Student: The target is a winged helix DNA-binding domain-containing protein from an Acidobacteriota bacterium, possibly just one domain of it, and the binder is a nanobody.

Target sequence: MLIVLQTGSGLFVDFDRHLTSSARLSIVAALVNNDRLSFTELKARTGLADGNLHIQTKKLEEHGYLIKTKAPRGGRSVTFFHLSTEGLGAFELHIRKLQRILDARVTLPMPVSRVEYQDASRVW

Starting design: EVKLVESGGGLVQPGGSLRLSCAASGSTRPFFIMGWYRQTPGKQRDLVADILLLGEADYGDSVKGRFTISRDNTKNTVYLQMNSLKPEDTAVYYCYGYSRSGSKYWGQGTQVTVSS

The two are predicted to dock like this:
Amino acid sequence: MLIVLQTGSGLFVDFDRHLTSSARLSIVAALVNNDRLSFTELKARTGLADGNLHIQTKKLEEHGYLIKTKAPRGGRSVTFFHLSTEGLGAFELHIRKLQRILDARVTLPMPVSRVEYQDASRVW
Amino acid sequence: EVKLVESGGGLVQPGGSLRLSCAASGSTRPFFIMGWYRQTPGKQRDLVADILLLGEADYGDSVKGRFTISRDNTKNTVYLQMNSLKPEDTAVYYCYGYSRSGSKYWGQGTQVTVSS
């Protein structure tokens, strides 16, 4: 079923494409709840394979949502991942958009025509 | 246990001002979203204003320019400054918060009455 989302003003909800990936959203969500995480800790919390986690963290860093620092842990220099101010702000807006959909502050800009779904279509 | 407690409601004349406060207790971290809805009898709750953790605010159309929302993250408290009040602003005002754990909380409401 395809659902078309809209704002209370009749516009589409414009989701941040960097946060619509389940992998990247999972990474950001983990860092929102933990001020910093190592690669191993991120892997454990997200369930991502090593190669995918490397790719997705690099994409977030290149976009400016994620920062890496080095700090000592157990006598070693460890790379830690942090959410940037821009990344936290983007996540907050993403959550507000979702919360507004639940509160019926978003209206669909048009009915979705579906073979199996609706809007005019959600009532099949 | 997380609780939201509103204060600052009351009776005021048209054109007057009130300041609402809502303190969140039982949470160790600031909420992602805090804000205010209002409800008149027989109607659904309407968004008045909300404010994000980093301070970005948004307002319902009927209160833009008259109301100002702010928050103090060290106190986990949200404030609503209501100026140029009209009889149409008469309602029960409910504080709400969306926590970092994904839970949504409501206060018990505070009455604002704008009448001569």

How does this design sit?

Tutor: Every structure and binding effect here is computed, not measured. Numbering runs sequentially along each chain, without an antibody scheme.

The nanobody lies mainly along a target helix. In CDR2, Leu52, Leu53 and Leu54 gather around the target's Glu92, while Asp50 forms salt bridges with the target's Arg96 and Arg100, and Asp58 also pairs with that Arg100. In CDR1, Phe32 rests on the target's Val32 and Phe91. Framework Tyr37 and CDR3 Lys104 reach the target's Asp103.

Student: What does Y98I do in CDR3?

Tutor: Its predicted effect is positive. Tyr98 lies against the target's Ile95, whereas isoleucine settles against Gln99. A compact hydrophobic side chain may fit this stretch of helix more easily than a ring. This design becomes the template, the best so far, on which the next replacements are made.

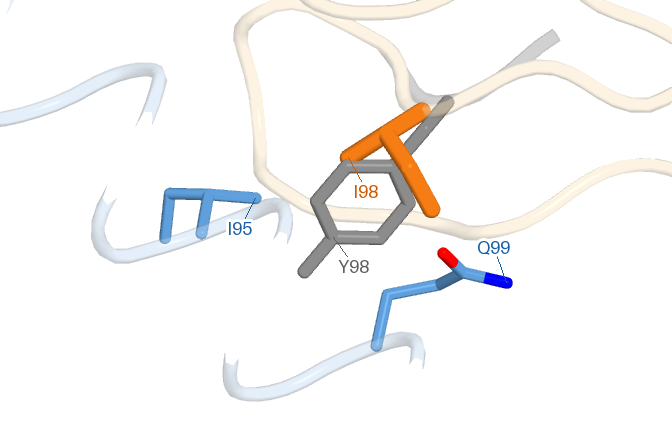
Y98I beside target Ile95 and Gln99, with the old side chain gray, the new one orange and target residues blue. Here and below, any dashes link polar atoms that lie close in one sampled model; a bond that most other predictions lack is treated as absent in the text.

Student: What about E56K with I98E?

Tutor: That design scores far below the template. Glu56 in CDR2 has a backbone hydrogen bond with the target's Arg96, and Ile98 touches Gln99, but the variant has no reliable pose. Lysine could repel the arginine, and glutamate puts charge at a packing position. Either or both may be responsible.

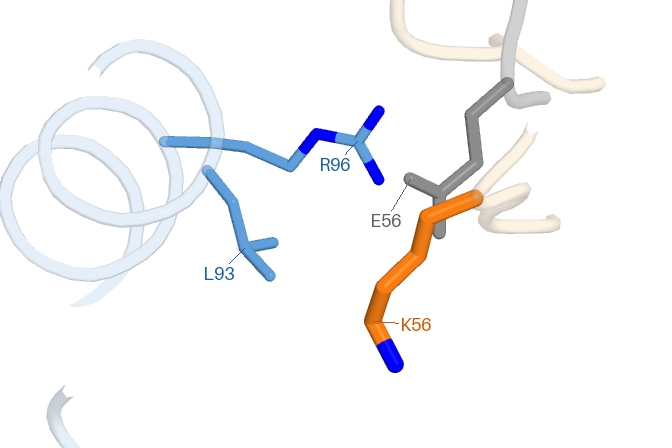
E56K with target Leu93 and Arg96.

Student: And L54F together with Y96L?

Tutor: The predicted effect is neutral. Phe54 keeps the leucine's contact with the target's Leu88 and packs against Glu92, but loses the backbone hydrogen bond there. In CDR3, Leu96 gives up the tyrosine's contact with the target's Gln99. The binder's Arg29 also trades a bond to Asn33 for a salt bridge with Asp35. Gains and losses may cancel, and the template stays.

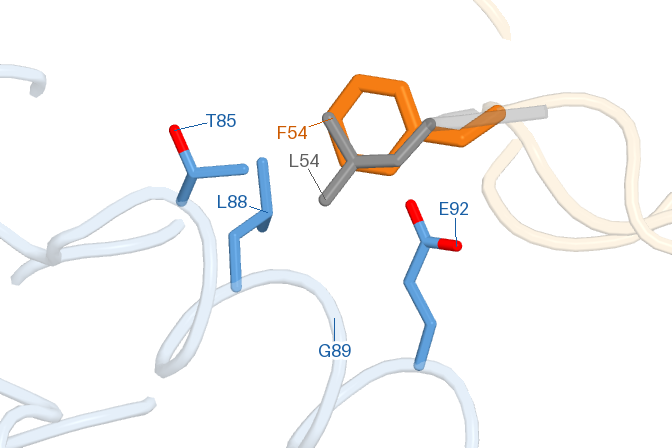
L54F with target Thr85, Leu88, Gly89 and Glu92.

Student: How do L52I and L53Y fare in CDR2?

Tutor: Together they are expected to enhance affinity. Ile52 holds the target's Glu92 and Leu93 but no longer touches Arg96. Tyr53 keeps the backbone hydrogen bond to Glu92 and shifts its packing from that residue to Leu88, a plausible partner for a ring. The binder's Ile98 also picks up the target's Ile95. Neither replacement can take sole credit, and both enter the template.

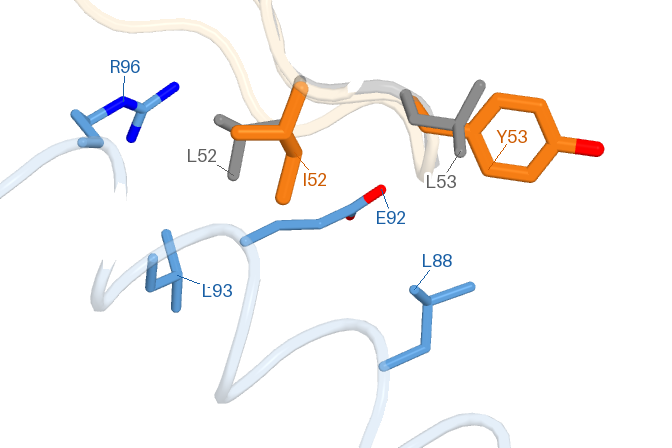
L52I and L53Y with target Leu88, Glu92, Leu93 and Arg96.

Student: What happens with D50H, also in CDR2?

Tutor: It is predicted to bind far more weakly. Asp50 pairs with the target's Arg96 and Arg100, and with histidine no dependable pose emerges. A larger, mostly neutral ring cannot balance those positive charges, which suggests that the aspartate anchors the interface.

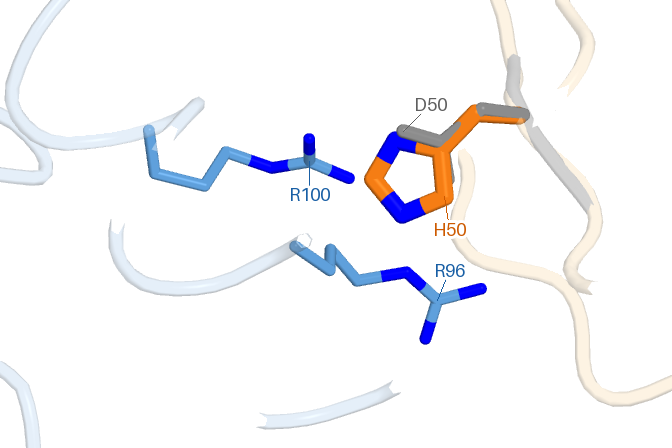
D50H, laid onto the earlier design's pose, with target Arg96 and Arg100.

Student: And E56L?

Tutor: The predicted effect is strongly negative. In this template Glu56 has both a backbone hydrogen bond and a salt bridge with the target's Arg96, and leucine keeps only the former. A bulky, greasy side chain may sit poorly here, though the contacts alone don't establish why the drop is so large.

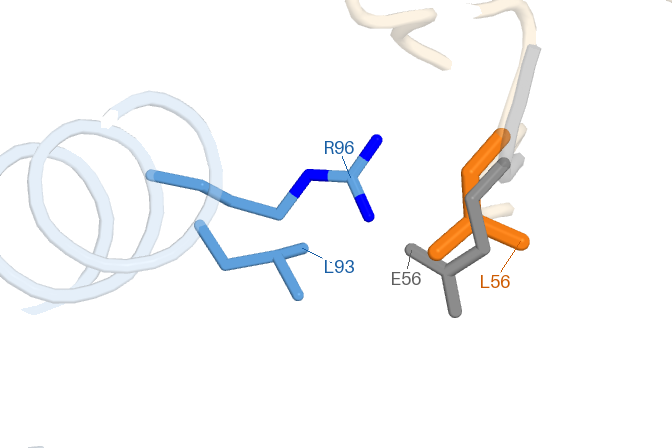
E56L with target Leu93 and Arg96.

Student: What does Y53R give?

Tutor: A binder expected to be weaker. Arg53 still touches the target's Leu88 and has a salt bridge with Glu92 in place of the backbone hydrogen bond. However, the binder's Leu54 loses Leu88, and its Ile98 loses Ile95 and Gln99. The new charge pair apparently doesn't repay what is lost.

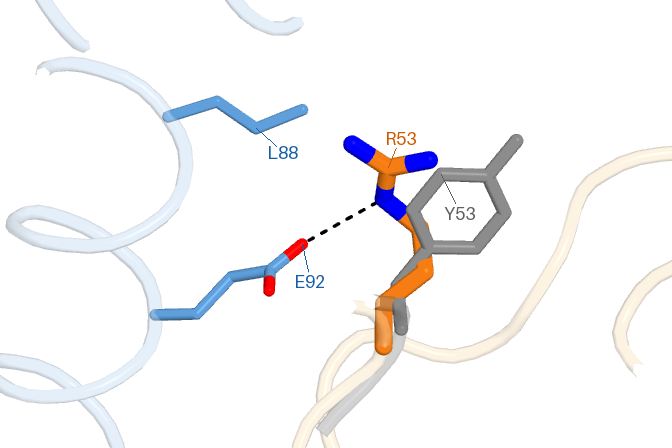
Y53R with target Leu88 and Glu92.

Student: How about F32L in CDR1?

Tutor: This design scores above the template and replaces it. Leucine keeps the phenylalanine's contacts with the target's Val32 and Phe91 and adds Trp124, so a smaller, flexible side chain may nestle better among these hydrophobic groups. Elsewhere, the binder's Tyr96 gains a hydrogen bond to Gln99, while its Ile98 loses Ile95 and its Arg100 loses a bond to the target's Val32 backbone.

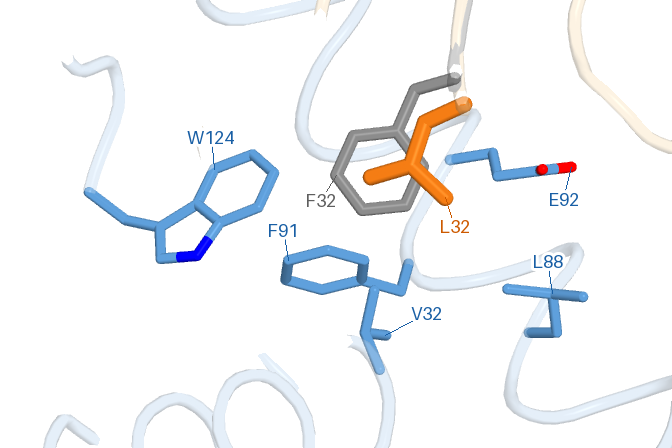
F32L with target Val32, Leu88, Phe91, Glu92 and Trp124.

Student: What about S101N in CDR3?

Tutor: Predicted affinity is essentially unchanged. Ser101 only grazes the target's Asn33 and Trp124, while Asn101 makes backbone hydrogen bonds with Asn33 and Arg122. Such bonds may merely replace bonds to water. The template keeps serine.

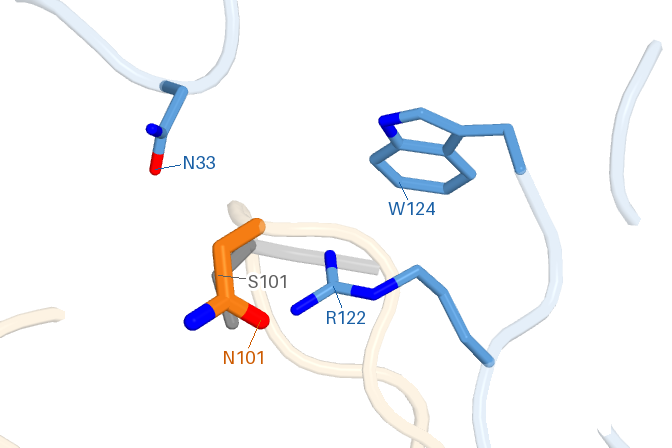
S101N with target Asn33, Arg122 and Trp124.

Student: And Y53V?

Tutor: It is expected to reduce affinity. Valine retains the contact with the target's Leu88 and the backbone bond to Glu92, which it also packs against. But neighbouring Leu54 loses its own hold on Leu88 and its bond to Glu92, and the binder's Tyr96 loses its bond to Gln99. The ring may help position the loop.

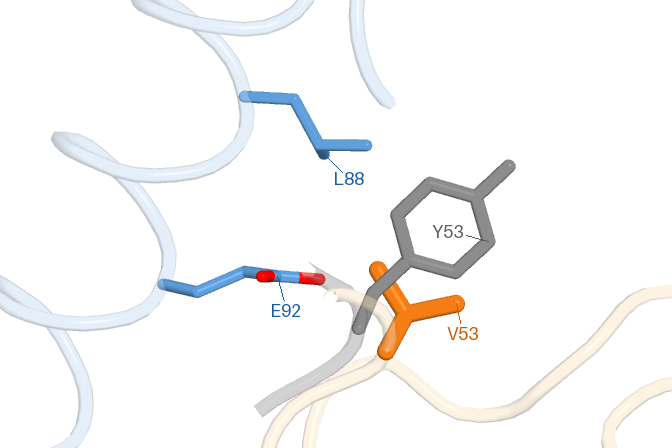
Y53V with target Leu88 and Glu92.

Student: What if I52L, E56D and S101N come together?

Tutor: The combination is predicted to bind more tightly and becomes the template. Leu52 regains the target's Arg96 while holding Glu92 and Leu93. Asp56 keeps the glutamate's bonds to Arg96 on a shorter side chain, and Asn101 makes a backbone hydrogen bond with Arg122. The binder's Leu32 and Leu54 gain packing on Glu92, though Leu32 leaves the target's Val32. Since S101N alone is neutral, the CDR2 replacements may matter more, but neither is isolated.

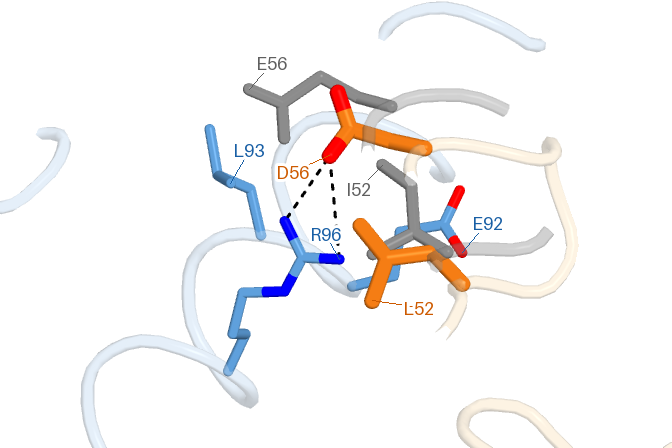
I52L and E56D with target Glu92, Leu93 and Arg96.

Student: How about I33V, L54I and S99T, one in each CDR?

Tutor: That design is expected to be a much weaker binder. Ile33 rests on the target's Ile95 and Arg96, whereas valine just brushes Glu92. Ile54 keeps its backbone bond to Glu92 but exchanges packing on Thr85, Leu88 and Glu92 for Gly89. Thr99 loses the serine's faint contact with Trp124. Thinner packing along the helix is a likely cause, though no single replacement can be blamed.

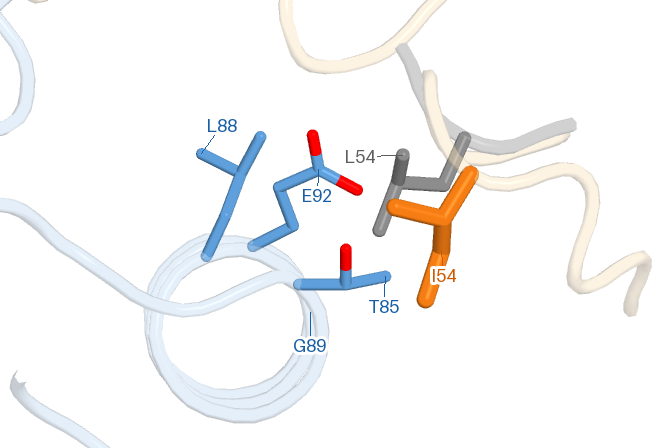
L54I with target Thr85, Leu88, Gly89 and Glu92.

Student: What does I98L do?

Tutor: It scores level with the template. Ile98 now touches the target's Gln99, Val123 and Trp124, while leucine only skims Ile95, and framework Gln39 gains the target's Met110. The contacts don't readily explain the tie. Isoleucine stays.

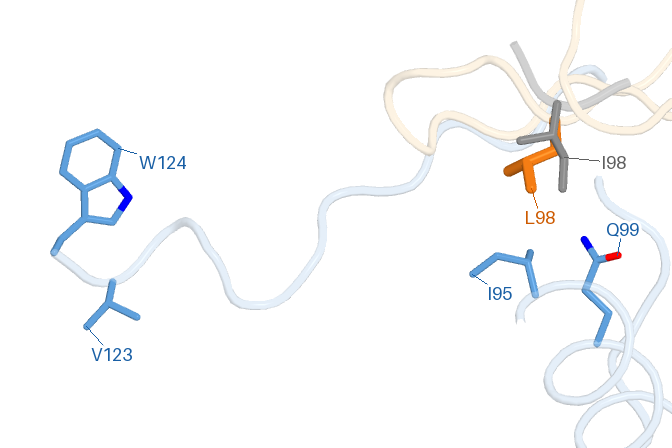
I98L with target Ile95, Gln99, Val123 and Trp124.

Student: And D56S?

Tutor: The predicted effect is negligible. Serine preserves the backbone bond to the target's Arg96 and substitutes a hydrogen bond for the salt bridge. The binder's Leu52 loses Leu93, while framework Gln44 gains the target's Arg105. Negative charge seems optional at 56, though the template keeps aspartate.

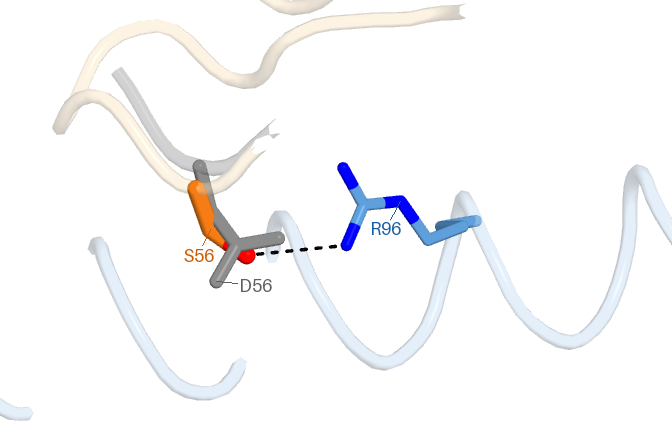
D56S with target Arg96.

Student: What about D56P?

Tutor: It is predicted to bind about as tightly as the template, which stays. Proline gives up the salt bridge and keeps just the backbone bond to the target's Arg96. Leucine has that same contact yet scores far lower in an earlier template, so side-chain size or loop shape probably matters more than charge.

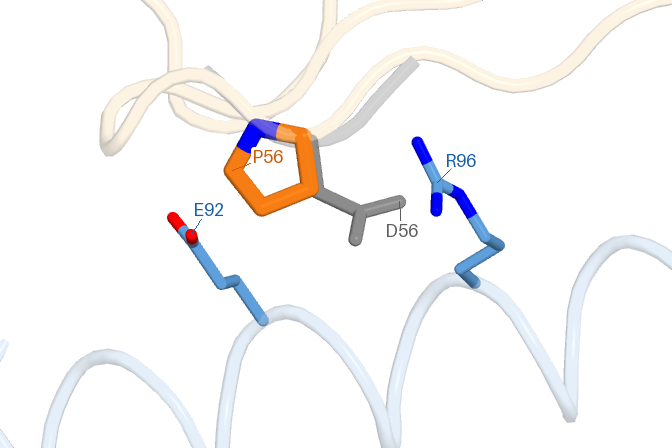
D56P with target Glu92 and Arg96.

Student: How does Y53F compare?

Tutor: Expected affinity holds steady. Phenylalanine reproduces the packing on the target's Leu88 and the backbone bond to Glu92, so the hydroxyl appears dispensable. Tyrosine is retained.

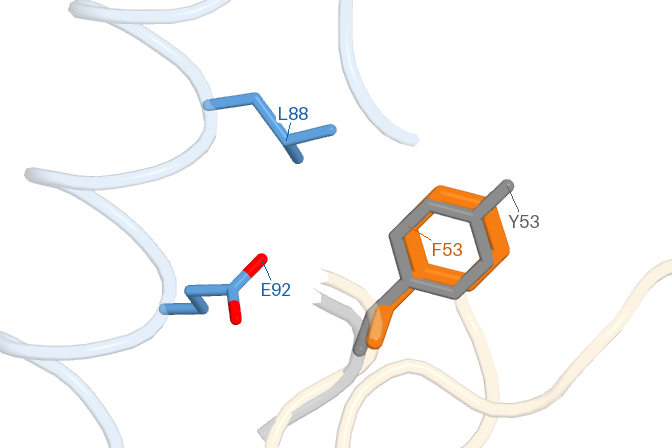
Y53F with target Leu88 and Glu92.

Student: And I51V with S99N?

Tutor: The pair scores about the same, leaving the template unchanged. Before and after, binder position 51 in CDR2 hardly reaches the target's Arg96, and position 99 in CDR3 hardly reaches Trp124. Both seem peripheral to the interface.

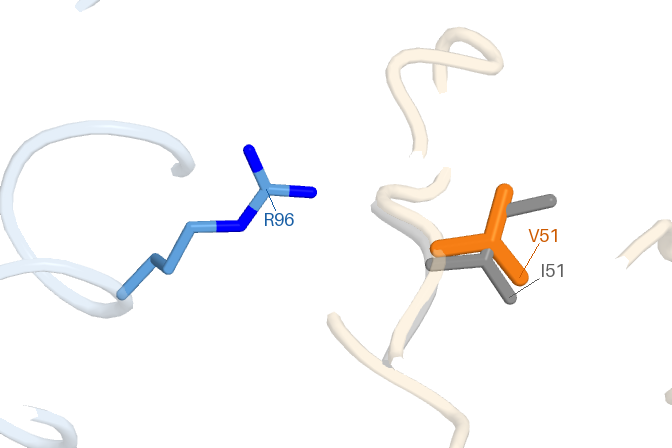
I51V with target Arg96.

Student: What happens with D58Y and I98T?

Tutor: The predicted effect is negative. Tyr58 packs against the target's Arg96, abandoning the aspartate's salt bridge with Arg100. Thr98 touches and hydrogen-bonds to Gln99 but loses Val123 and Trp124. The pose shifts, with the binder's Asp50 losing its salt bridge to Arg100 and Asp56 its bonds to Arg96. The disrupted charge network may be responsible, but the replacements can't be separated.

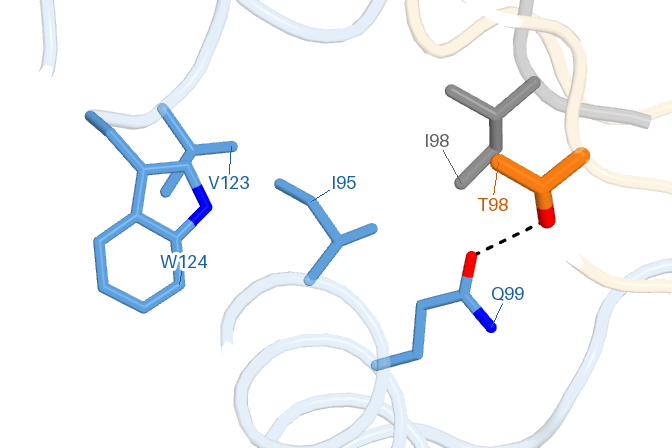
I98T with target Ile95, Gln99, Val123 and Trp124.

Student: And Y53W?

Tutor: It scores below the template. Tryptophan keeps the contact with the target's Leu88 and the backbone bond to Glu92, but the binder's Leu52 loses Leu93. The larger ring system may nudge the loop out of place.

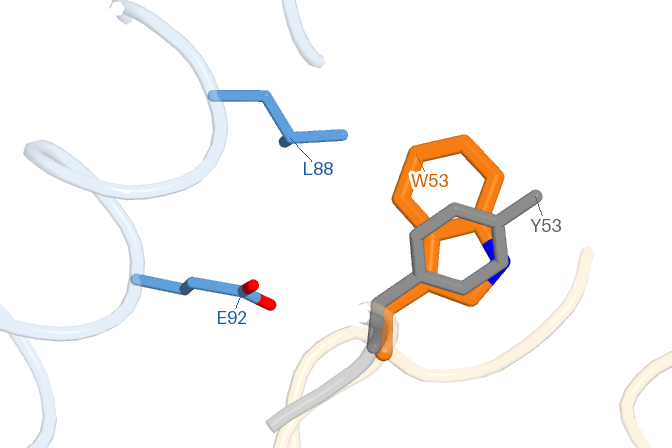
Y53W with target Leu88 and Glu92.

Student: Which design is best overall?

Tutor: The template carrying F32L, L53Y, E56D, Y98I and S101N, with position 52 back at leucine. It is predicted to bind far more tightly than the starting design, and its modelled interface is confident.

Final design: EVKLVESGGGLVQPGGSLRLSCAASGSTRPFLIMGWYRQTPGKQRDLVADILYLGDADYGDSVKGRFTISRDNTKNTVYLQMNSLKPEDTAVYYCYGISRNGSKYWGQGTQVTVSS

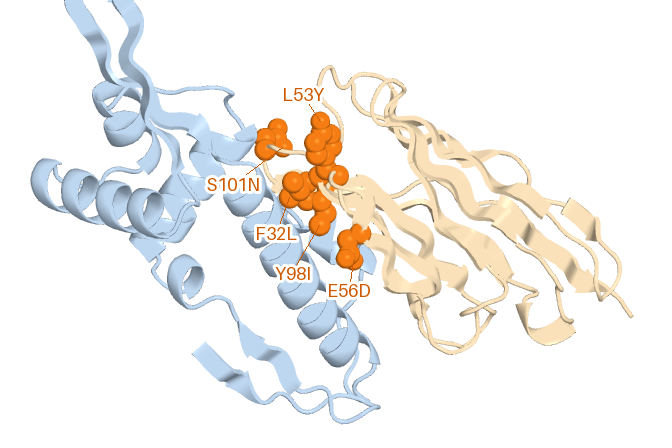
The whole final complex, with the target pale blue, the binder pale orange and side chains that differ from the start as orange spheres.

Student: So what does this target want from a binder?

Tutor: The predictions favor acidic residues facing the target's Arg96 and Arg100, most clearly Asp50 and probably Asp58. At binder position 56 they favor a compact residue that keeps the backbone bond to Arg96, such as aspartate, serine or proline.

Along the target's helix from Thr85 to Arg96, they favor well-fitted hydrophobic packing: Ile33, Leu52 and Leu54 in the best design, and tyrosine or phenylalanine at 53 against Leu88. Aliphatic side chains score above the original rings at binder positions 32 and 98, with leucine at 32 near the target's Phe91 and Trp124, and isoleucine or leucine at 98.

They disfavor histidine at 50, leucine at 56, and arginine, valine or tryptophan at 53. Lysine at 56, polar or charged residues at 98, tyrosine at 58, and the set of Val33, Ile54 and Thr99 are also suspect, though only from combined replacements. An added hydrogen bond or salt bridge does not by itself raise predicted affinity, so the surrounding packing is worth protecting.